Side-chain preferences of a nanobody against an octopus phosphatase

The target was phospholysine phosphohistidine inorganic pyrophosphate phosphatase from Octopus, and the sequence used may represent one domain of the protein.

Target sequence: MAVTCRAVGYWTNVKGLLLDITGVLYESTNTGGCAIEGSVEAIQRLKNSGIPVRFCTNENAVTKKVLTEKLRKFGFDIECSQIFSPIPAVCSVLGSRGLRPLLLVNPKAAEDFRDIDTSKPNCVIIGDMAEHFTYEVMNEAFQLLKSLSHPVLLALGSSKFYQENGKLVLDSGAYMKVLESACDIEAEVFGKPSPEFFKTALKDMNLKPDEVVMIGDDIVNDIGGAQAVGLRGVQVCTGKFRPENKNHPTVKPDGFAKNLAEAVDRILSNN

The site comprised a strand (L102 to L104), a helical stretch (P107 to F113) and the following loop (R114 to S119), together with nearby M129, H132, V137 and E140. The binder was a nanobody of 113 residues, numbered sequentially along its chain rather than by an antibody convention.

Starting design: QVQLQESGGGLVQPGGSLRLSCAASGTTISKNWMGWYRQAPGKERELVASIFTFNITSYAESVEGRFTISRDNVKNTLYLQMNSLKPEDTAMYYCRDGSYNSWGQGTQVTVSS

Structure prediction before any mutation:
């Protein structure tokens, strides 16, 4: 008697979903963005199905509340508690580690640190400060780190640059590297593709990695990051997707979908 | 113990100006992140303006260009300069020291003709 094994698709045994935001739910534009076709309805269908859904983003320039309000304005029926981002992730470890940060972060995100003790700092948190990365700011962070017997640098992202208005501009990862170099330390990076970032979402859903599918537009950070923790990864053909991603040299998605609506349709039809 | 006391509220006509003050004791505010919040009747408390370490500022969209947050490190006092006031700016205004999660008791601003 021969045992026949058939390929398991991304849509079987799905007990939870982890979704990227930008490029999956909506596309960013110079006027604030617009919902991707079918995404609002797809989120409502997921809510009606009772499948746990969480959202993953590397956004750190605004508060989670502001991001939630923006998404609800586009018509998405989501709760702030469903969103996982770098600021809450870093904040969740400060207390148990006895850390009080000097904040090199966007002032528009300050309210997300409201419950954090920042008196007499003994570590540095660095995020998206954009034009506020001045010599004075960097030098104060450097002097603090050099004064510590066990310096700790926590980063809300590690990207060195991004594109804005058709030109490359520095991102917070470049400034993180300045402090790493000057202080001979290595930063702890929060957000995607960090394993702890995905594990935190899994724990919140109370699900095992093989029961959760990550749906994203970034083949490395979303798909590769999720697969490294044992999630299945589904690449959408919206947002950052490019045709050459179907032959990516190192990351092989468990599936592709035209958009979020198609992925959700396939999953709900098979569970 | 951090204590914050707001002052400078009052009644003003539309288009007018007020300057709110927040005198701090029990902390030196020069490097704290500080904020002004407001709460209108029946509404949630909202952040209006903030000033960070390094005097970096941020404003709610509804007040940007009209309000200016600042501090005087000698007097250990936070300010909110409010220009071009509108009836919708009517609220109780609160000072907050975010570094110590401390709040003042508030000062009333009323904009009416």

In the starting model, binder K31 in CDR1 formed a salt bridge with target E140, and W33 lay against A110 and R114. CDR2 covered the surface around target P107 and V137, framework Y37 hydrogen-bonded to target E111, and CDR3 reached along the loop. Each round tested swaps on the parent sequence, meaning the best design up to that point. All structures, and every gain, loss or tie described here, were computed rather than measured.

Round 1 tested S99->Y in CDR3, where the serine hydrogen-bonded to target T118. The variant ranked worse. It could not be placed on the target with confidence, so its contacts were unknown, but an aromatic ring may have been too bulky this close to the loop.

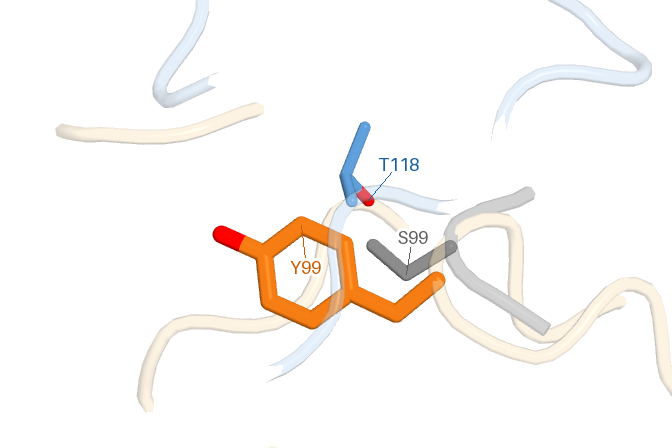
The S99->Y swap near target T118, with the old side chain in gray, the new one in orange and target residues in blue. Here and below, any dashes link polar atoms that lie close in one sampled model; the text counts only contacts that most of the models share.

Round 2 made the swap N101->W in CDR3, replacing an asparagine that only grazed target R114 and D115. This was computed to be unfavorable. No reliable binding geometry emerged, perhaps because the large, rigid indole fitted poorly beside these charged residues.

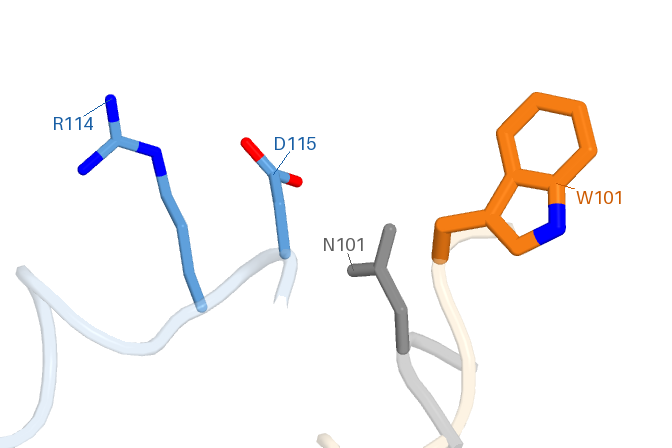
N101->W, with the variant overlaid on the earlier design's pose, beside target R114 and D115.

In round 3, F54->N replaced a CDR2 phenylalanine that rested on target V137 and E140. The design ranked worse than the parent sequence. Its position on the target was uncertain, and a small polar amide was probably a poor substitute for a broad nonpolar ring.

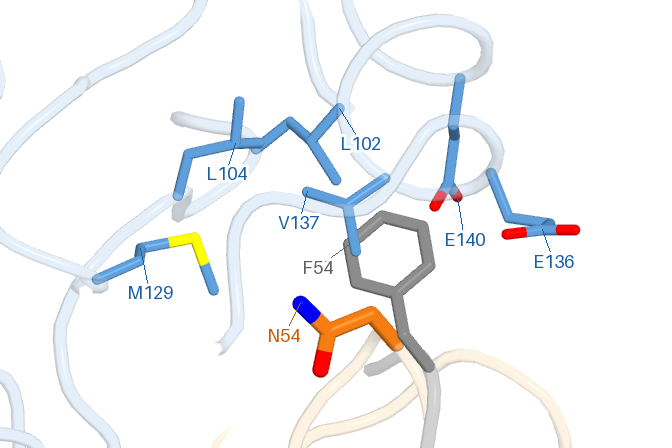
F54->N with target L102, L104, M129, E136, V137 and E140.

Round 4 tried N101->Q at the asparagine that lay just within reach of target R114 and D115. The swap was computed to be favorable and entered the parent sequence. Glutamine packed against D115 and hydrogen-bonded to the backbone of I116, suggesting that one extra methylene brought the amide to the loop without the bulk of tryptophan. Elsewhere, binder L47 came into contact with target E111, while binder R96 lost its salt bridge to that glutamate.

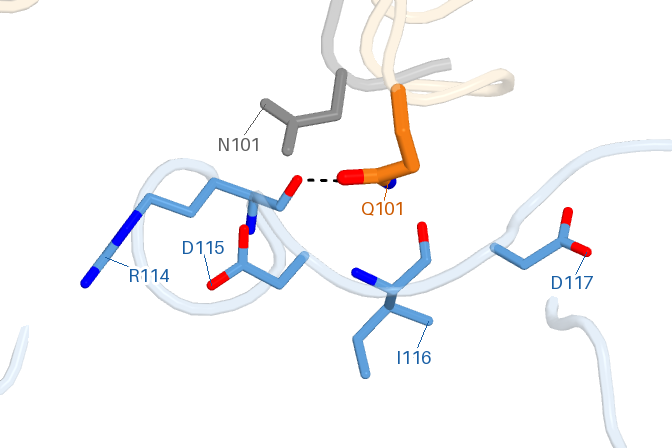
N101->Q beside target R114, D115, I116 and D117.

Round 5 applied S99->G, removing the side chain of the serine that bonded to target T118. The result ranked worse. Glycine made a backbone-to-backbone hydrogen bond with T118, but the binder lost the K31 salt bridge to E140 and the Q101 bond to I116. Added flexibility in CDR3 may have unsettled the wider interface.

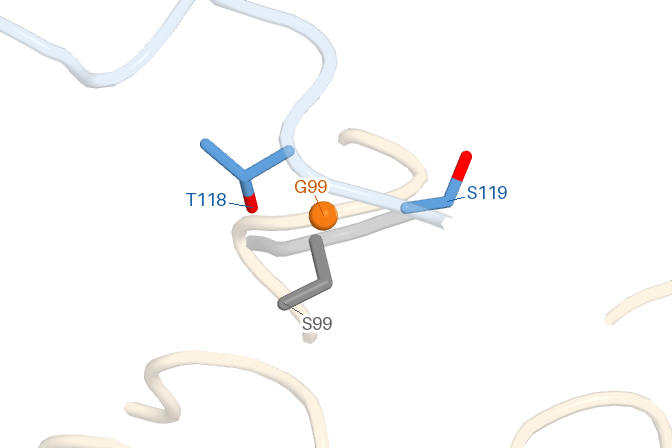
S99->G with target T118 and S119.

Round 6 introduced F52->M in CDR2, where the ring lay on target P107 in the parent sequence. This variant ranked better and was carried forward. Methionine contacted target L103 and A110, and its flexible nonpolar chain plausibly fitted between strand and helix more easily than a rigid ring.

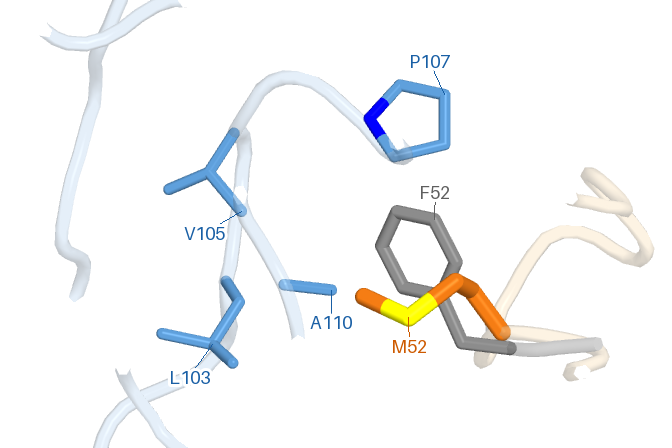
F52->M among target L103, V105, P107 and A110.

Round 7 combined F54->M and Q101->H. In the current model, F54 covered target L102, L104, M129, V137 and E140, while Q101 lay against D115 and bonded to the backbones of D115 and I116. Together the swaps were computed to be strongly unfavorable. M54 touched E136, V137 and E140 but left the leucines and M129, and H101 bonded to the R114 backbone while resting on D115 and I116. Also lost were the K31 salt bridge, the contact of W33 with target F113 and the backbone bond of S99 to T118. Reduced nonpolar coverage was a plausible cause, although the effects of the swaps could not be separated.

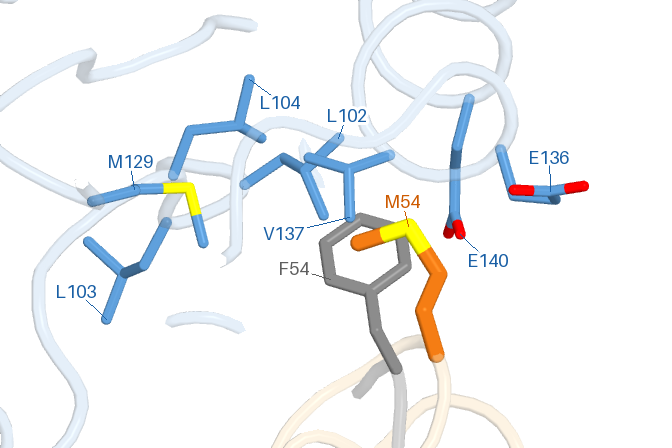
F54->M with target L102, L103, L104, M129, E136, V137 and E140.

In round 8, S58->K replaced a CDR2 serine that sat against target P107. The variant ranked far worse. No dependable model of the complex was obtained, but a long, positively charged side chain could have been repelled by neighboring target K108.

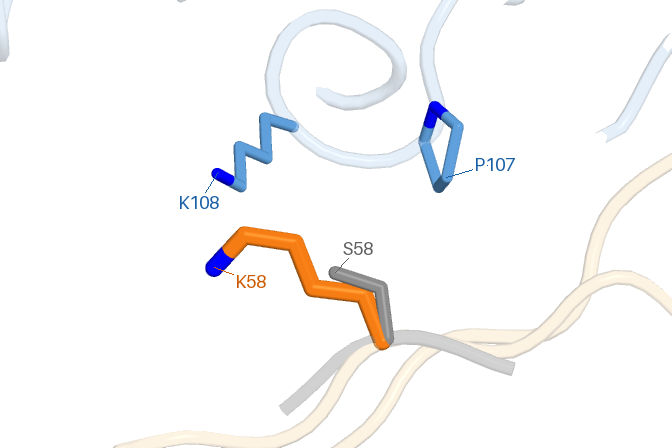
S58->K near target P107 and K108.

Round 9 examined F54->I, again replacing the ring that spanned target L102, L104, M129, V137 and E140. The computed effect was unfavorable. Isoleucine reached only V137, and the K31 salt bridge and the S99 backbone bond to T118 disappeared, although binder R96 gained a salt bridge to D115. Nonpolar character alone thus seemed insufficient, and the breadth of the ring probably mattered.

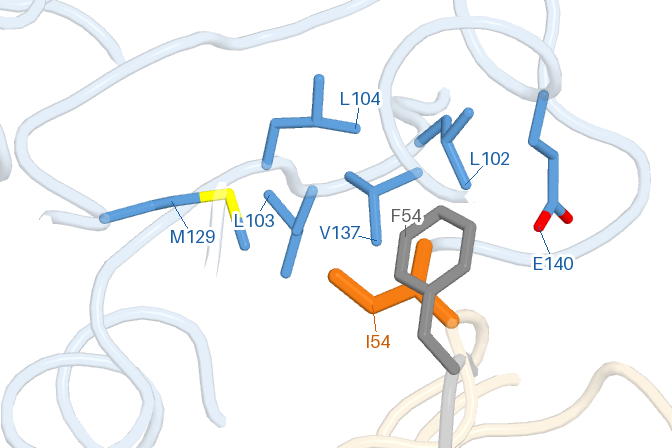
F54->I with target L102, L103, L104, M129, V137 and E140.

Round 10 reversed a charge in CDR3 with R96->E. The arginine had lain against target R114 and hydrogen-bonded to its backbone. The design ranked far worse than the parent sequence. Glutamate scarcely reached R114, binder W33 lost contact with E111 and F113, and binder F54 left M129. A carboxylate could not donate the backbone hydrogen bond and may have been repelled by target E111 and D115.

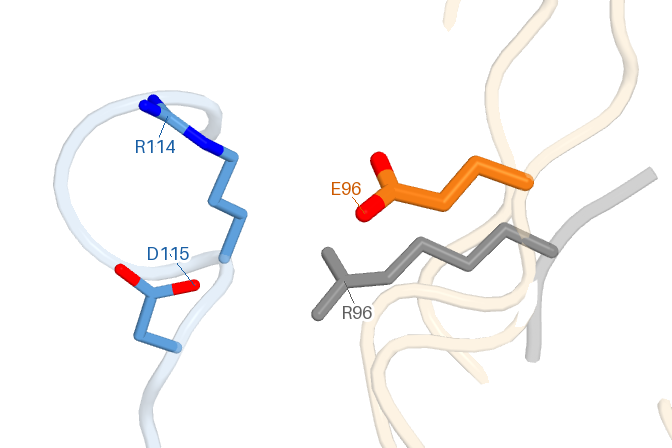
R96->E near target R114 and D115.

Round 11 tested S99->D. By now the serine made backbone-to-backbone bonds with target T118 and S119, in addition to its other hydrogen bond to T118. The swap was computed to be unfavorable. Aspartate kept a bond to T118 but not the backbone pairing, so its charge or shape may have disturbed the alignment of the loops.

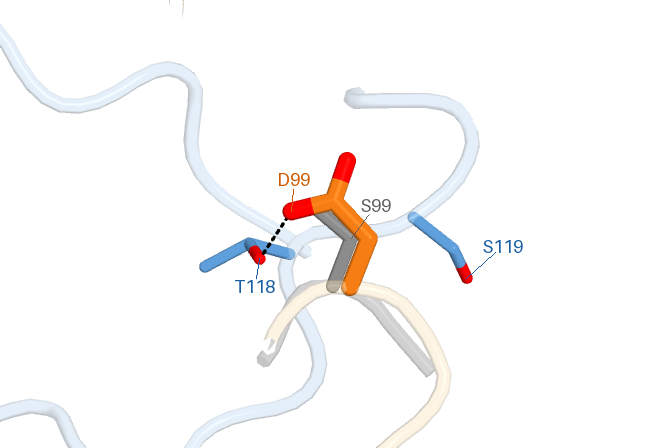
S99->D beside target T118 and S119.

In round 12, S99->T replaced the same serine, with its bonds to target T118 and S119. This design ranked better and became the parent sequence. Threonine rested against S119 without retaining those hydrogen bonds, so the contacts did not readily explain the gain. A small, neutral, branched side chain may have steadied CDR3 in a way that tyrosine, glycine and aspartate did not.

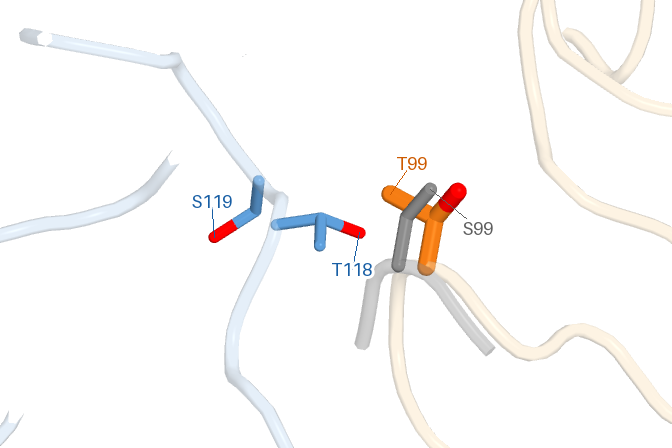
S99->T beside target T118 and S119.

Round 13 made the swap I56->M in CDR2, where isoleucine touched target P107 and H132. The ranking was essentially unchanged, and isoleucine was kept. Methionine preserved these contacts and added M129, while binder M52 reached P107. Either nonpolar side chain appeared adequate here.

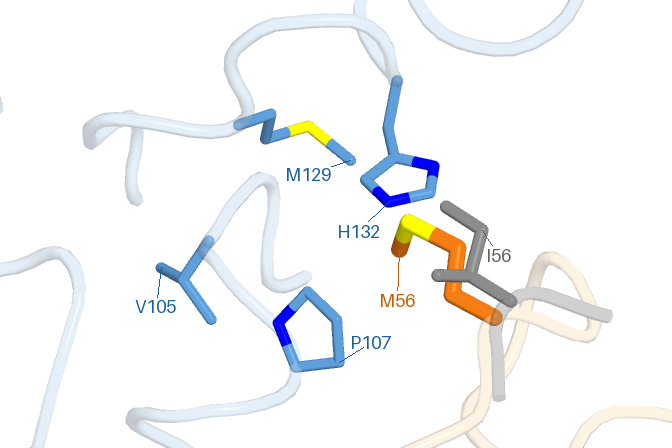
I56->M with target V105, P107, M129 and H132.

Round 14 tried G98->K in CDR3, at a glycine that only brushed target I116 and T118. The swap was computed to be about neutral and was not retained. Lysine formed a salt bridge with target E111. Binder W33 shifted from E111 to L103, M52 reached P107 and R96 paired with D115, while Q101 lost its bond to the D115 backbone. These gains and losses may have offset one another.

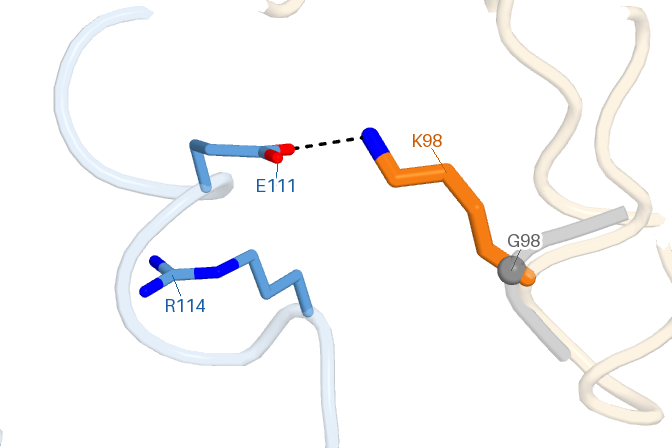
G98->K with target E111 and R114.

In round 15, T57->I altered a CDR2 residue in only marginal contact with target P107. The variant ranked about level with the parent sequence, which stayed as it was. Isoleucine made no persistent target contact, which probably explained its lack of effect.

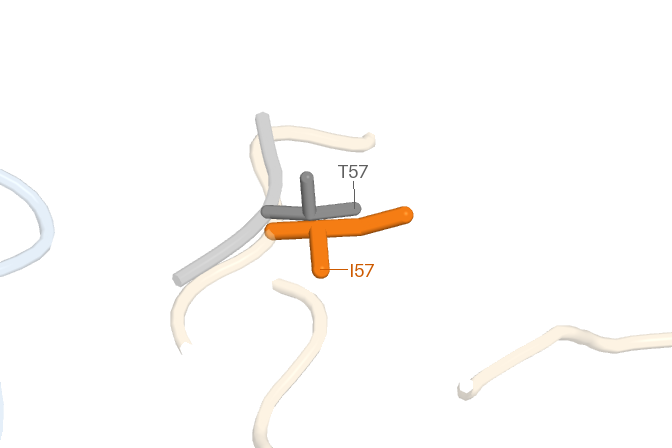
T57->I, with no target residue close enough to be drawn.

Round 16 paired S58->L with R96->K. The serine had touched target P107, and the arginine had bonded to the backbone of target R114. The combination ranked far worse. L58 lay against P107 and K108, and K96 formed a salt bridge with D115 but lacked the backbone bond. That bond had also been lost with R96->E, suggesting a need for arginine, though the leucine could equally have been responsible.

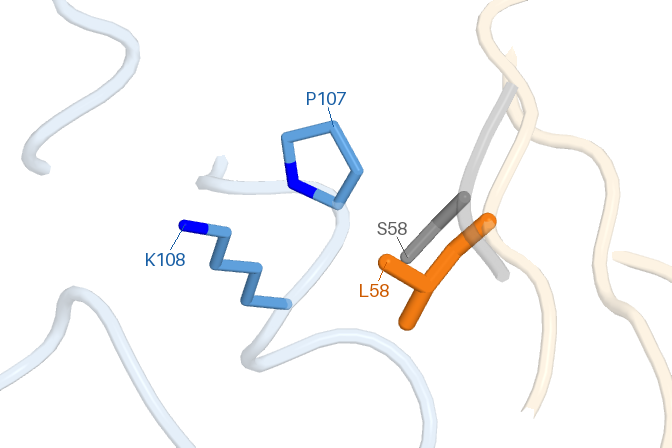
S58->L beside target P107 and K108.

Round 17 paired S58->N with G98->F, replacing the serine on target P107 and the glycine at the fringe of I116 and T118. The pair was computed to be favorable and was adopted. N58 contacted P107 and K108, and F98 lay against R114. A compact neutral amide may have suited the helix, and an aromatic ring can pack well on arginine, but neither swap was tested alone. Binder W33 gained L103, M52 gained P107 and R96 paired with D115, while Q101 lost its D115 backbone bond. Those shifts had also accompanied the neutral G98->K, so they were unlikely to explain the improvement by themselves.

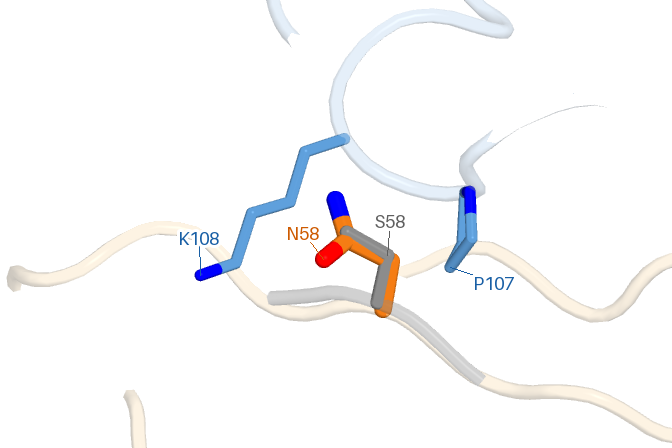
S58->N beside target P107 and K108.

The best design overall was that of round 17, carrying F52->M, S58->N, G98->F, S99->T and N101->Q. It ranked far better than the starting design, and its interface was predicted with confidence.

Final design: QVQLQESGGGLVQPGGSLRLSCAASGTTISKNWMGWYRQAPGKERELVASIMTFNITNYAESVEGRFTISRDNVKNTLYLQMNSLKPEDTAMYYCRDFTYQSWGQGTQVTVSS

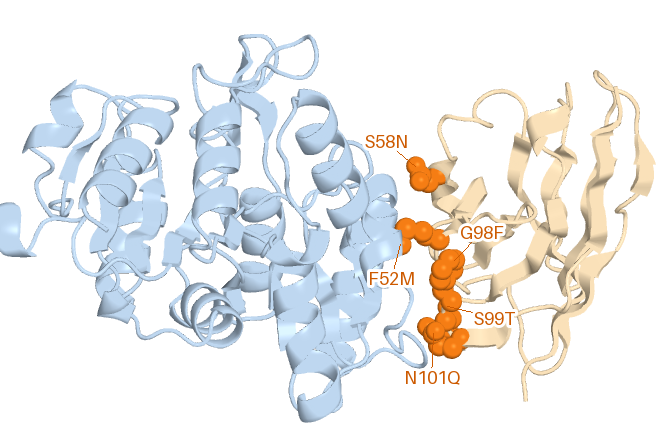
The whole final complex, with the target in pale blue, the binder in pale orange and side chains that differ from the start as orange spheres.

Taken together, the predictions favored nonpolar coverage of the strand and helices. Phenylalanine at binder position 54 spanned the patch around target L102, L104, M129 and V137, methionine at 52 fitted among L103, P107 and A110, and either isoleucine or methionine served at 56. W33, Y37, L47, Y100 and the K31 salt bridge to E140 also carried the modelled interface, although none was varied. Along the target loop, the predictions favored arginine at 96 and glutamine at 101, both bonding to the backbone, and threonine at 99. Asparagine at 58 and phenylalanine at 98 were supported only as a pair.

The predictions argued against smaller or non-aromatic residues at 54, lysine at 58, glutamate at 96, tyrosine, glycine or aspartate at 99, and tryptophan at 101. They also disfavored M54 with H101 and L58 with K96. Added salt bridges did not reliably raise the ranking, and the predictions instead appeared to favor side chains that matched the local shape of the target while preserving the surrounding contacts.